# Side-chain changes in a minibinder against an Actinomycetota hemolysin

The target was a hemolysin from Actinomycetota, possibly a single domain of the protein. Its site consisted mainly of helices and loops, formed by the middle of the chain and segments near both ends.

Target sequence: MGKTATQARYSVAVADDADTVRAAQRLRNEVFGLDRPGGLDIDPFDEFCDHIVVRATDSGEVVGTYRLLPPGRTDRLYSEGEFDLGALRGVRADVVEAGRSCVHPAHRSGAVITLLWGALARYVLLSGHRWLAGSASVSLADGPDLATTACTRAAEHLSPPELRVRPYQPWTPPGPPSCQPPLPPLLQGYLRLGAWVCGPPAHDPDFGTADLFVLLSMDRVHPRYLEFFLAARG

The starting design was an 81-residue minibinder with a helix and four strands: SEEQFERDAARIKEVMTKLLSGIEGEPYIVQDDDDDSGENPYRQYAFRYFNKDTKTTLTKIVRLYPDGSVEIVEFYEEEKN

This is the structural model for those sequences.
């Protein structure tokens, strides 16, 4: 008798207590490799954000997270630390900023990412806001090839000129890549849903990444994805 | 292409509704990943449905092969919030 496949079971929710937020911050610290004091990835935006968490039901562990900053909670977006967002002034009041997304390495089978996207889509649509934006990180840990490949693919998805932004510290490909690895799943997800990349990447030395600013109009998301994320109730 | 999606989705729904029990309502399908260009090419989709018997939403990651066969390569359940 062969090995029986185990059905994974998860729940997804917006965190509603400090212990759950700390669990998300611990996952971020571990996955991003930050080695922060106390084992928690905390920044000043956390207190203004909602935190989506995915839990593995069997263990109760938080195995995926996404951080959301809706409009009206604070005066600044996190991405303003990396990008001049002046071009977005006209849409800013309707932007939900997402970031700090991560998935536990033992749970990277695609399930957790799909659940996070569903929760993210529901959050933005139910809030009535039109725009989802964020800094989509591309790792530099294995050299420049991944980020160079991402820049090439991003050129096919540029925002309209009136919605272009500039990084304060640009990351520039050093030359042609030696290989073209697949895009990170979260960036691939943005592009599949019709997001724009609004300019060249910023270098983020704290995370060791090249970060692309992405902007998704919920009006541009194909109805089949909206139906998939929203209406999966019997 | 949109035409390819419609053909693939119809084929996947046909196979999966015969294979699975407890489906309530219309299932949902989206492209899950890029097509594989290897020796055994496929197109990969997420197939999501509500199961009236378990009262949970299930997602099956499926591969559609050129011969029309459908393989379930992963699945997970989502509990109610």
């Amino acid at each position: 008798m062969g090995k029986t496949a185990t059905q994974a079971r998860y729940s997804v929710a917006v965190a509603d207590d400090a212990d759950t937020v700390r669990a998300a911050q611990r996952l971020r610290n571990e996955v991003f490799g930050l080695d922060r004091p106390g084992g928690l990835d905390i920044d000043p935006f956390d207190e203004f954000c909602d935190h989506i968490v995915v839990r593995a039901t069997d263990s109760g562990e938080v195995v995926g997270t996404y951080r959301l900053l809706p409009p009206g909670r604070t005066d600044r977006l996190y991405s303003e630390g990396e990008f001049d967002l002046g071009a977005l002034r006209g849409v800013r009041a309707d932007v939900v900023e997402a970031g700090r997304s991560c998935v536990h390495p033992a749970h990277r089978s695609g399930a957790v990412i799909t659940l996070l996207w569903g929760a993210l889509a529901r959050y933005v649509l139910l809030s009535g806001h039109r725009w989802l934006a964020g800094s989509a990180s591309v790792s530099l840990a294995d050299g420049p090839d991944l980020a160079t490949t991402a820049c090439t693919r991003a050129a096919e998805h540029l925002s309209p000129p009136e919605l272009r932004v500039r990084p304060y510290q640009p990351w520039t490909p050093p030359g042609p890549p030696s290989c073209q690895p697949p895009l990170p799943p979260l960036l691939q997800g943005y592009l599949r849903l019709g997001a724009w990349v609004c300019g060249p990447p910023a270098h983020d030395p704290d995370f060791g990444t090249a970060d692309l600013f992405v902007l998704l109009s919920m009006d541009r998301v194909h109805p089949r994805y909206l139906e998939f994320f929203l209406a999966a109730r019997g | 292409s949109e035409e390819q999606f419609e053909r693939d989705a119809a084929r996947i729904k046909e196979v999966m509704t015969k294979l699975l029990s407890g489906i309530e309502g219309e299932p949902y399908i989206v492209q899950d990943d890029d097509d594989d260009s290897g020796e055994n090419p496929y197109r990969q989709y997420a197939f999501r449905y509500f199961n009236k018997d378990t009262k949970t939403t299930l997602t099956k990651i499926v591969r559609l092969y050129p011969d029309g066969s459908v393989e379930i390569v992963e699945f997970y359940e989502e509990e109610k919030n």

All structures and effects on binding were computed, and none was measured. Each variant was made from, and compared with, the parent sequence, meaning the best design up to that point.

## 1. F5→N + D33→R + F50→M

In the binder's helix, F5 rested against target R224, while D33 in strand 1 grazed target R192 and F50 in strand 2 met target G234. The changes were predicted to leave the binder holding the target far less tightly. No reliable pose emerged, and the three effects could not be separated.

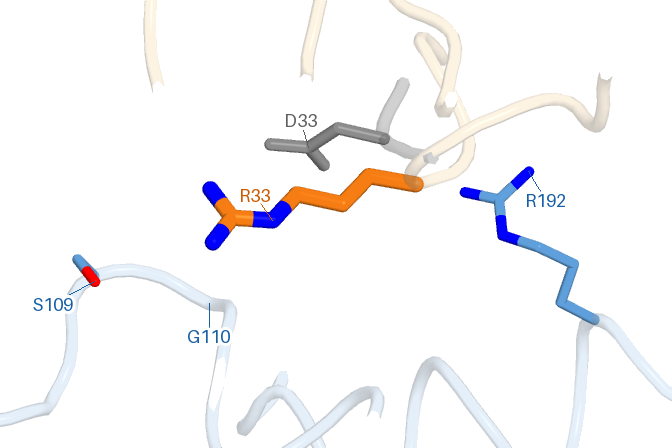
D33→R overlaid on the parent pose, with the old side chain gray, the new one orange and target S109, G110 and R192 blue. These views use one predicted model apiece and draw its polar contacts as dashes; the discussion ignores those that don't recur across predictions.

## 2. Y28→E

Y28, in strand 1, lay against target E227, F228 and A231. With glutamate there, the computed affinity fell sharply. The binder could not be placed with confidence, plausibly because a negative charge now faced target E227 and nonpolar surface had been removed.

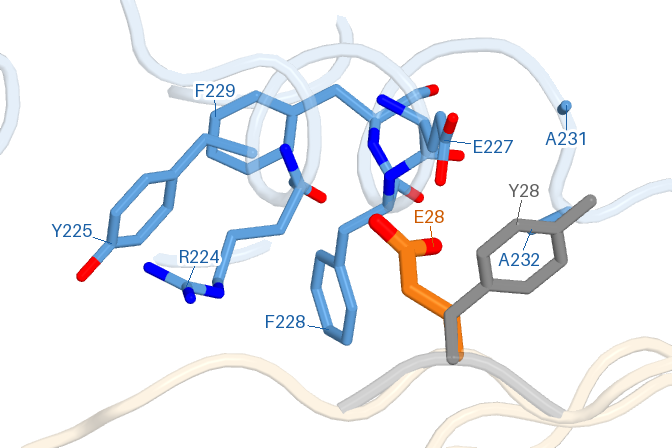
Y28→E overlaid on the parent pose, near target E227, F228 and A231.

## 3. A46→F + T57→W + T59→F

A46 in strand 2 contacted target F228, while T57 and T59 in strand 3 only brushed target A232 and F228, respectively. In essence, the aromatic substitutions moved predicted binding neither way. The pose shifted, with F46 against target F228 and F59 against target T114 and F228, but binder Y76 lost target Y10. Gains and losses may have cancelled.

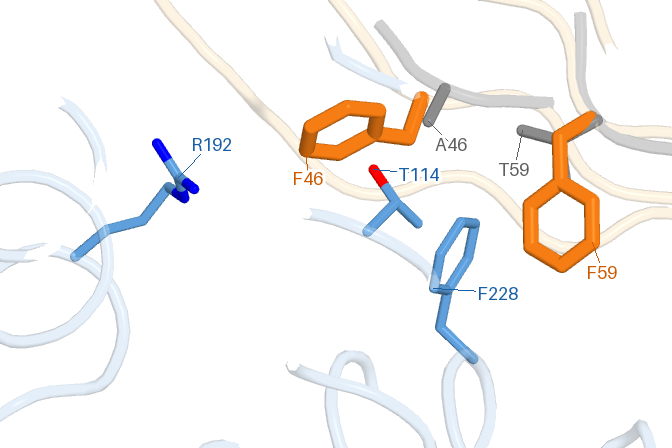
T59→F and A46→F with target T114, R192 and F228.

## 4. F5→N

Here F5, the helix residue resting on target R224, was changed alone. Asparagine was expected to leave the binder less tightly bound, and no dependable pose was found. A small amide probably could not cover the arginine as the ring had. The loss was smaller than in variant 1, suggesting that one or both of the other changes there had added harm.

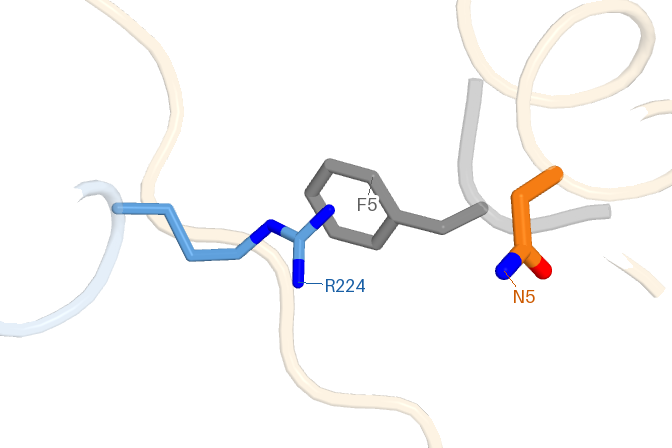
F5→N overlaid on the parent pose beside target R224.

## 5. V30→L + E78→Q

V30 in strand 1 sat among target R224, Y225 and F228, and E78 in strand 4 touched target L115. With these changes, the modelled affinity fell. The pose was uncertain, and either leucine's different branching or the lost charge could have been responsible.

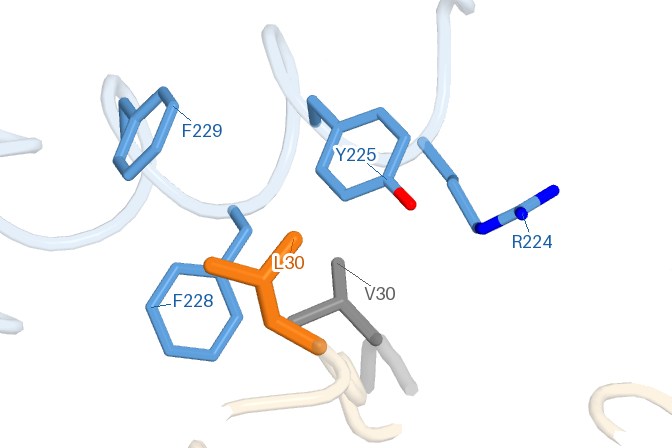
V30→L with target R224, Y225, F228 and F229.

## 6. R48→A + E74→D

R48 in strand 2 lay on target F228 and hydrogen-bonded to its backbone, close to the like charge of target R122. E74 in strand 4 hydrogen-bonded to target S109. Together, the changes pushed predicted binding strongly upward, and both were carried forward.

In a shifted pose, A48 still touched target F228. D74 formed a salt bridge with target R9 and hydrogen bonds to the backbone of target G110 and A111, at the start of a helix, where a short carboxylate is often well suited. This fit and the relief of charge repulsion were both plausible causes, although neither was isolated.

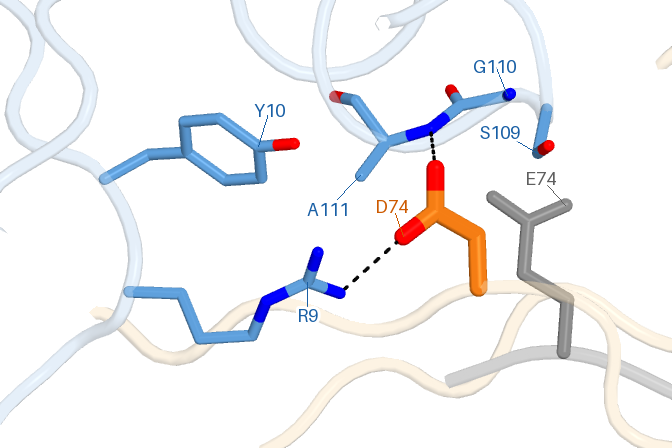
E74→D with target R9, S109, G110 and A111.

## 7. D32→I

D32, in strand 1, hydrogen-bonded to target T114. Isoleucine was predicted to leave the binder gripping far more tightly, and it entered the parent sequence. I32 only skimmed target G110, T114, W117 and R192, while binder S37 gained contact with target P182. These contacts hardly explained so large a gain; avoiding partial burial of a charge may have mattered more.

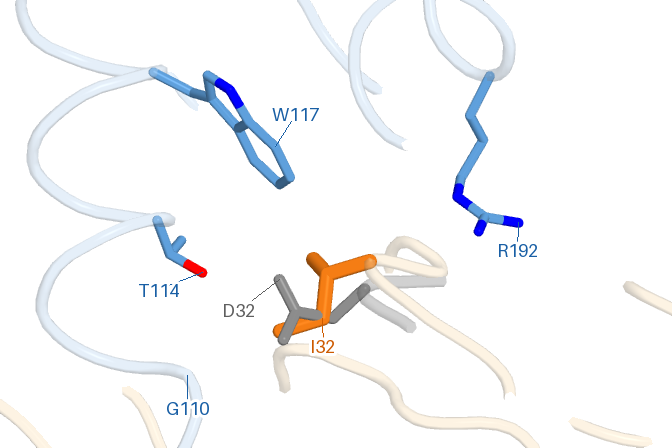
D32→I with target G110, T114, W117 and R192.

## 8. D33→G

In the parent sequence, D33 hydrogen-bonded to target Q188. With glycine, the computed affinity stayed about where it was. G33 made only faint contact with target Q188 and R192, so the bond appeared dispensable.

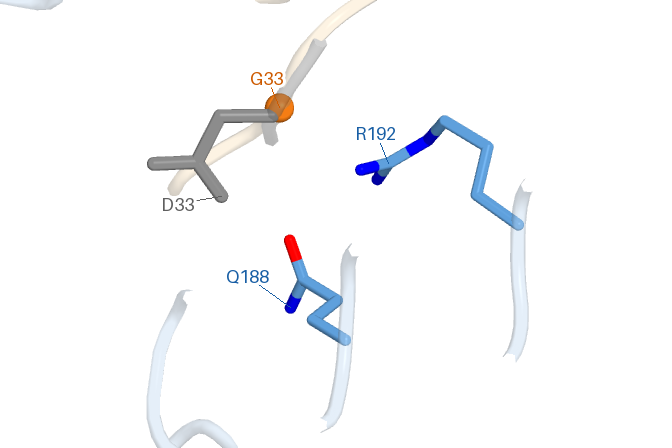
D33→G with target Q188 and R192.

## 9. I61→Q + D74→V + E78→D

I61 in strand 3 covered target G110 and A111, and D74 bonded to their backbone and to target R9. E78 touched target L115 and paired with target R122 and R233. Overall, the changes drove predicted binding steeply downward, leaving no credible pose. Valine could not reproduce aspartate's polar bonds, though a polar residue at 61 or a shorter acid at 78 may also have hurt.

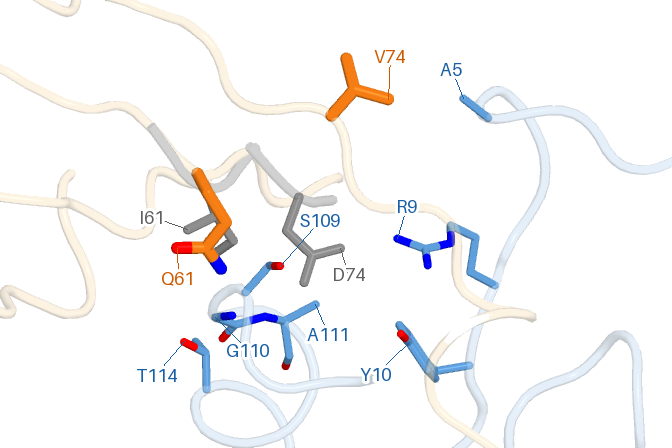
D74→V and I61→Q overlaid on the parent pose, near target R9, S109, G110 and A111.

## 10. V30→Y

V30 nestled against target R224, Y225 and F228. Tyrosine was expected to leave the binder less firmly attached. Y30 reached target F229 but lost R224, and binder Q31 lost its backbone hydrogen bond to target Y225. The salt bridge from binder D34 to target R192 also disappeared, suggesting that the large ring disturbed the seating of strand 1.

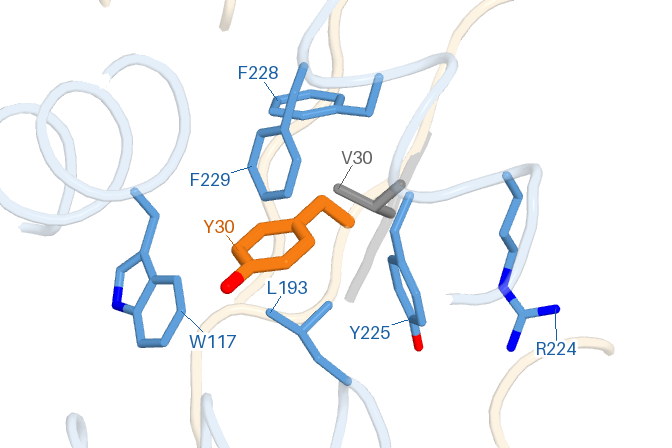
V30→Y with target R224, Y225, F228 and F229.

## 11. V30→I + T57→A

V30 faced the same target patch, and T57 now rested on target A232. With both changed, the modelled affinity remained much the same. I30 kept valine's contacts and added target F229, whereas A57 scarcely reached target A232 and binder T59 left target F228. The effects may have offset each other.

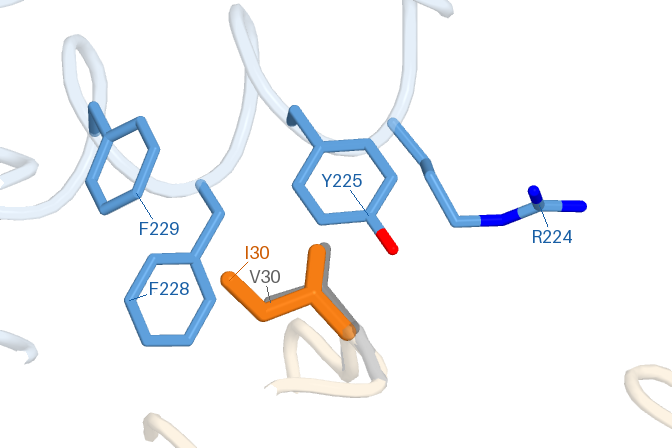
V30→I with target R224, Y225, F228 and F229.

## 12. Q31→S + Y76→H

Q31 in strand 1 lay along target R192 and made a backbone hydrogen bond to target Y225. Y76 in strand 4 covered target A111, T114 and L115. The pair pushed predicted binding far downward, and no pose was trustworthy. The smaller, more polar histidine may have suited that largely nonpolar surface poorly, but serine's share was unknown.

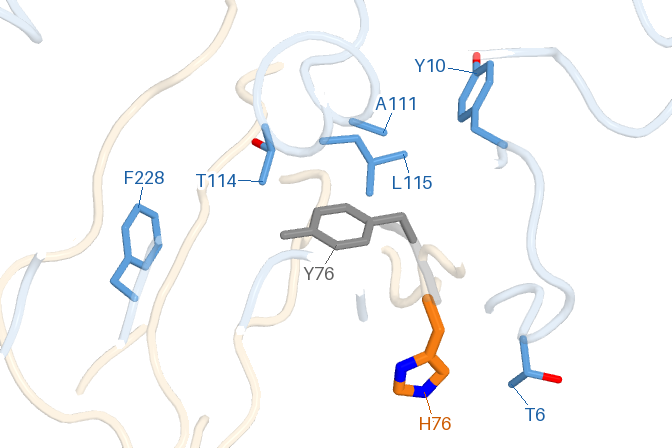
Y76→H with target Y10, A111, T114 and L115.

## 13. D34→N + Q44→M

D34 in strand 1 hydrogen-bonded to target Q188 and formed a salt bridge with target R192, while Q44 in strand 2 grazed target S109 and G110. The changes were predicted to leave the binder about as tightly bound. N34 hydrogen-bonded to both former partners, apparently compensating for the charge, and M44 remained peripheral.

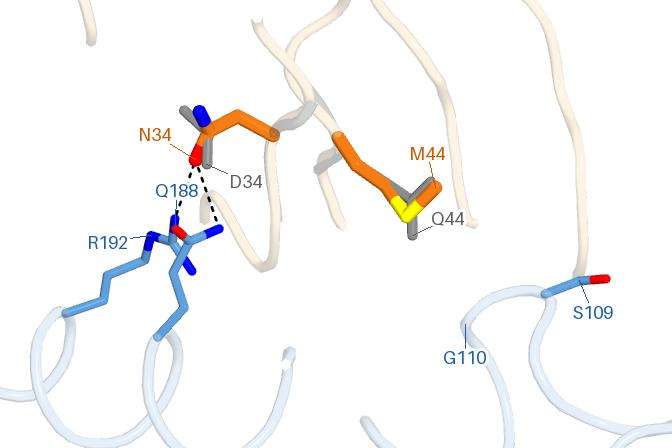
D34→N and Q44→M with target S109, G110, Q188 and R192.

## 14. Y28→R + D33→G + Q44→L

Y28 contacted target E227, F228 and A231, D33 bonded to target Q188, and Q44 lay at the rim near target S109. With these changes, the computed affinity held roughly steady. R28 lay against target F228 and A231 and bonded to the F228 backbone, while G33 and L44 made little contact. Position 28 thus appeared not to need a ring.

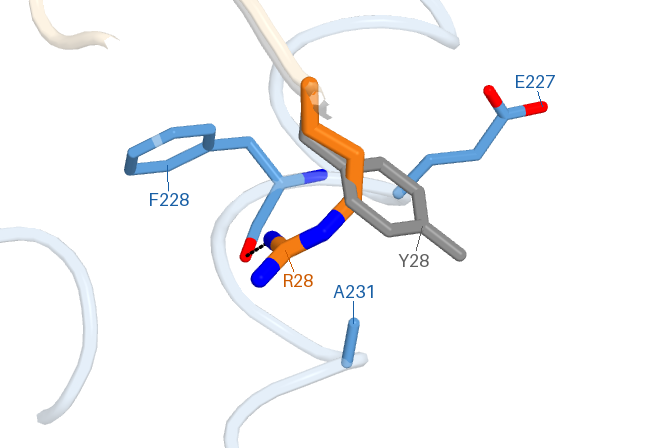
Y28→R with target E227, F228 and A231.

## 15. D34→T + D74→N

Both aspartates formed salt bridges, D34 with target R192 and D74 with target R9. Replacing them sent predicted binding sharply downward, with no well-defined pose. Since position 34 had tolerated a neutral residue in variant 13, the lost charge at 74 was a likely cause, although threonine may also have fitted badly.

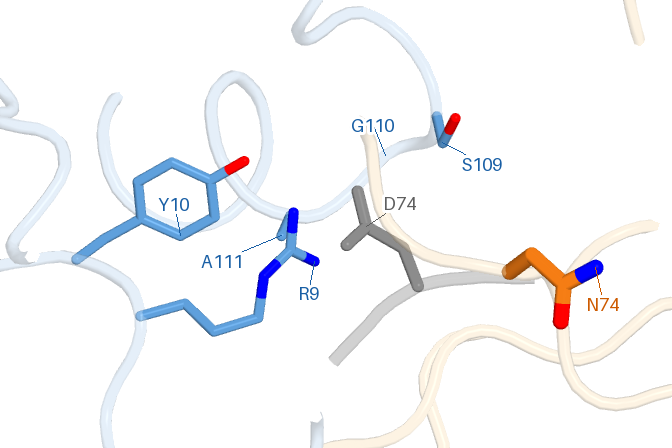
D74→N overlaid on the parent pose, near target R9, S109, G110 and A111.

## 16. E2→H + Q44→V + D74→E

E2 in the helix bonded to target H222 and paired with target R224. Q44 brushed target S109 and G110, and D74 engaged target R9 and S109 to A111. The changes were expected to leave the binder far more loosely bound, and its placement was unresolved. Glutamate may have been too long for aspartate's bonds, consistent with variant 6, but the other changes could have contributed.

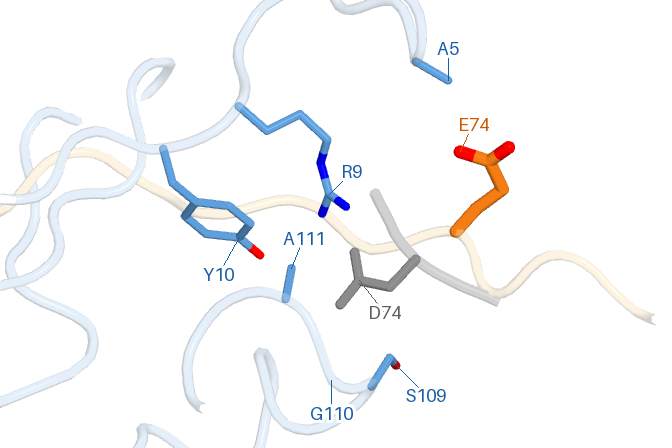
D74→E overlaid on the parent pose, near target R9, S109, G110 and A111.

## 17. Y28→K + V30→I + T57→L

Y28 and V30 lay along the target helix bearing F228, with T57 on target A232 just beyond it. With these changes, the predicted affinity rose, and all three were carried forward.

K28 retained tyrosine's partners, including the oppositely charged target E227, while I30 added target F229 and L57 spanned target A231 and A232. In the binder's tail, E79 gained a salt bridge and backbone hydrogen bond with target R233, and N81 bonded to the backbone of target L230. Because I30 had brought no net gain alongside A57, the benefit probably involved K28, L57 or the combination.

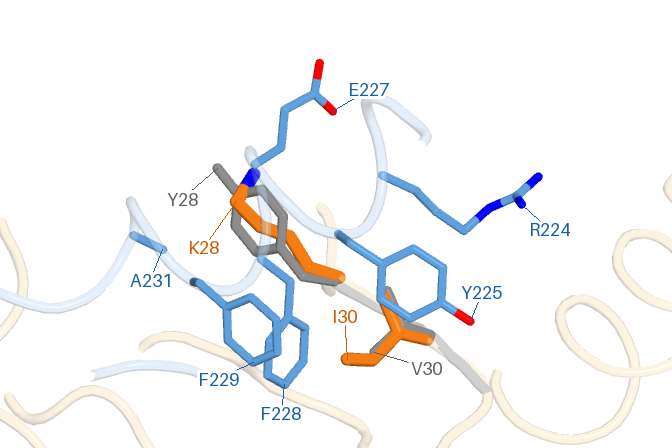
V30→I and Y28→K with target Y225, E227, F228, F229 and A231.

## 18. F5→I + I30→Y + E79→D

F5 and I30 both met target R224, I30 also touched target Y225, F228 and F229, and E79 held target R233. Collectively, the changes pushed modelled binding far downward. I5 merely grazed target Y225, and D79 had no stable partner. Y30 again lost target R224, and binder Q31 its backbone bond, so the disturbance inferred in variant 10 was probably compounded by losses at both ends of the binder.

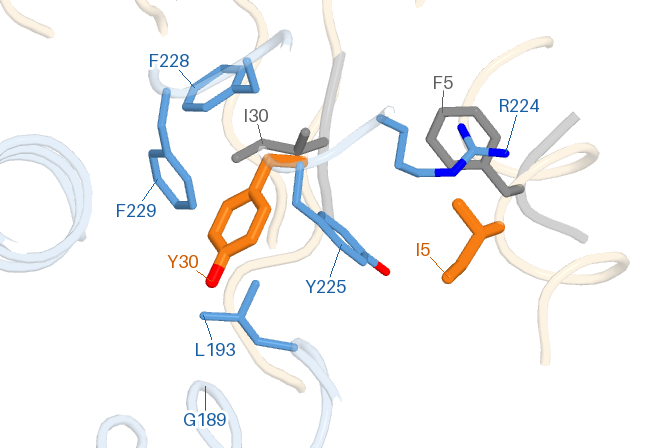
I30→Y and F5→I with target R224, Y225, F228 and F229.

## The resulting design and the target's preferences

The best design was variant 17, predicted to bind far better than the start and carrying Y28→K + V30→I + D32→I + R48→A + T57→L + E74→D.

Final sequence: SEEQFERDAARIKEVMTKLLSGIEGEPKIIQIDDDDSGENPYRQYAFAYFNKDTKTLLTKIVRLYPDGSVEIVDFYEEEKN

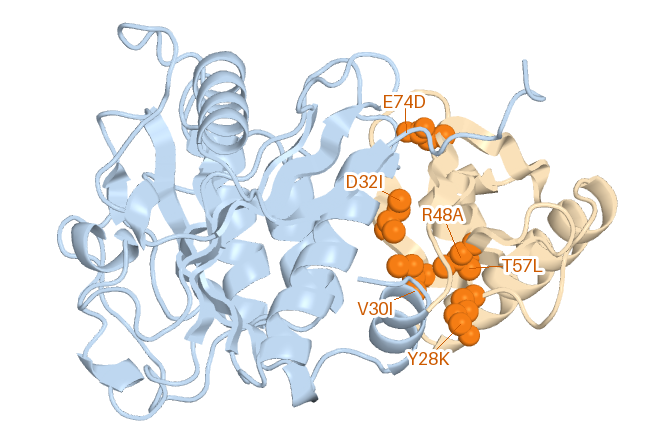
The final complex, with the target pale blue, the binder pale orange and the side chains that differ from the start as orange spheres.

The predictions favored a binder that surrounded target F228 with compact nonpolar side chains: isoleucine or valine at 30 and alanine at 48, with leucine nearby at 57. Position 28 accepted tyrosine, arginine or lysine, and position 32 strongly preferred isoleucine to aspartate. Around target A111, the best models used aspartate at 74, flanked by the hydrophobic I61 and Y76. Binder F5 covered target R224, and glutamates at 2, 78 and 79 paired with target arginines. Many of these preferences rested on combined changes, as did the apparent tolerance at 44 and 46.

The predictions argued against an acid at 28 or 32, tyrosine at 30 and asparagine at 5. Less directly, they also disfavored a positive charge at 48 beside target R122, and any of the tested replacements for aspartate at 74.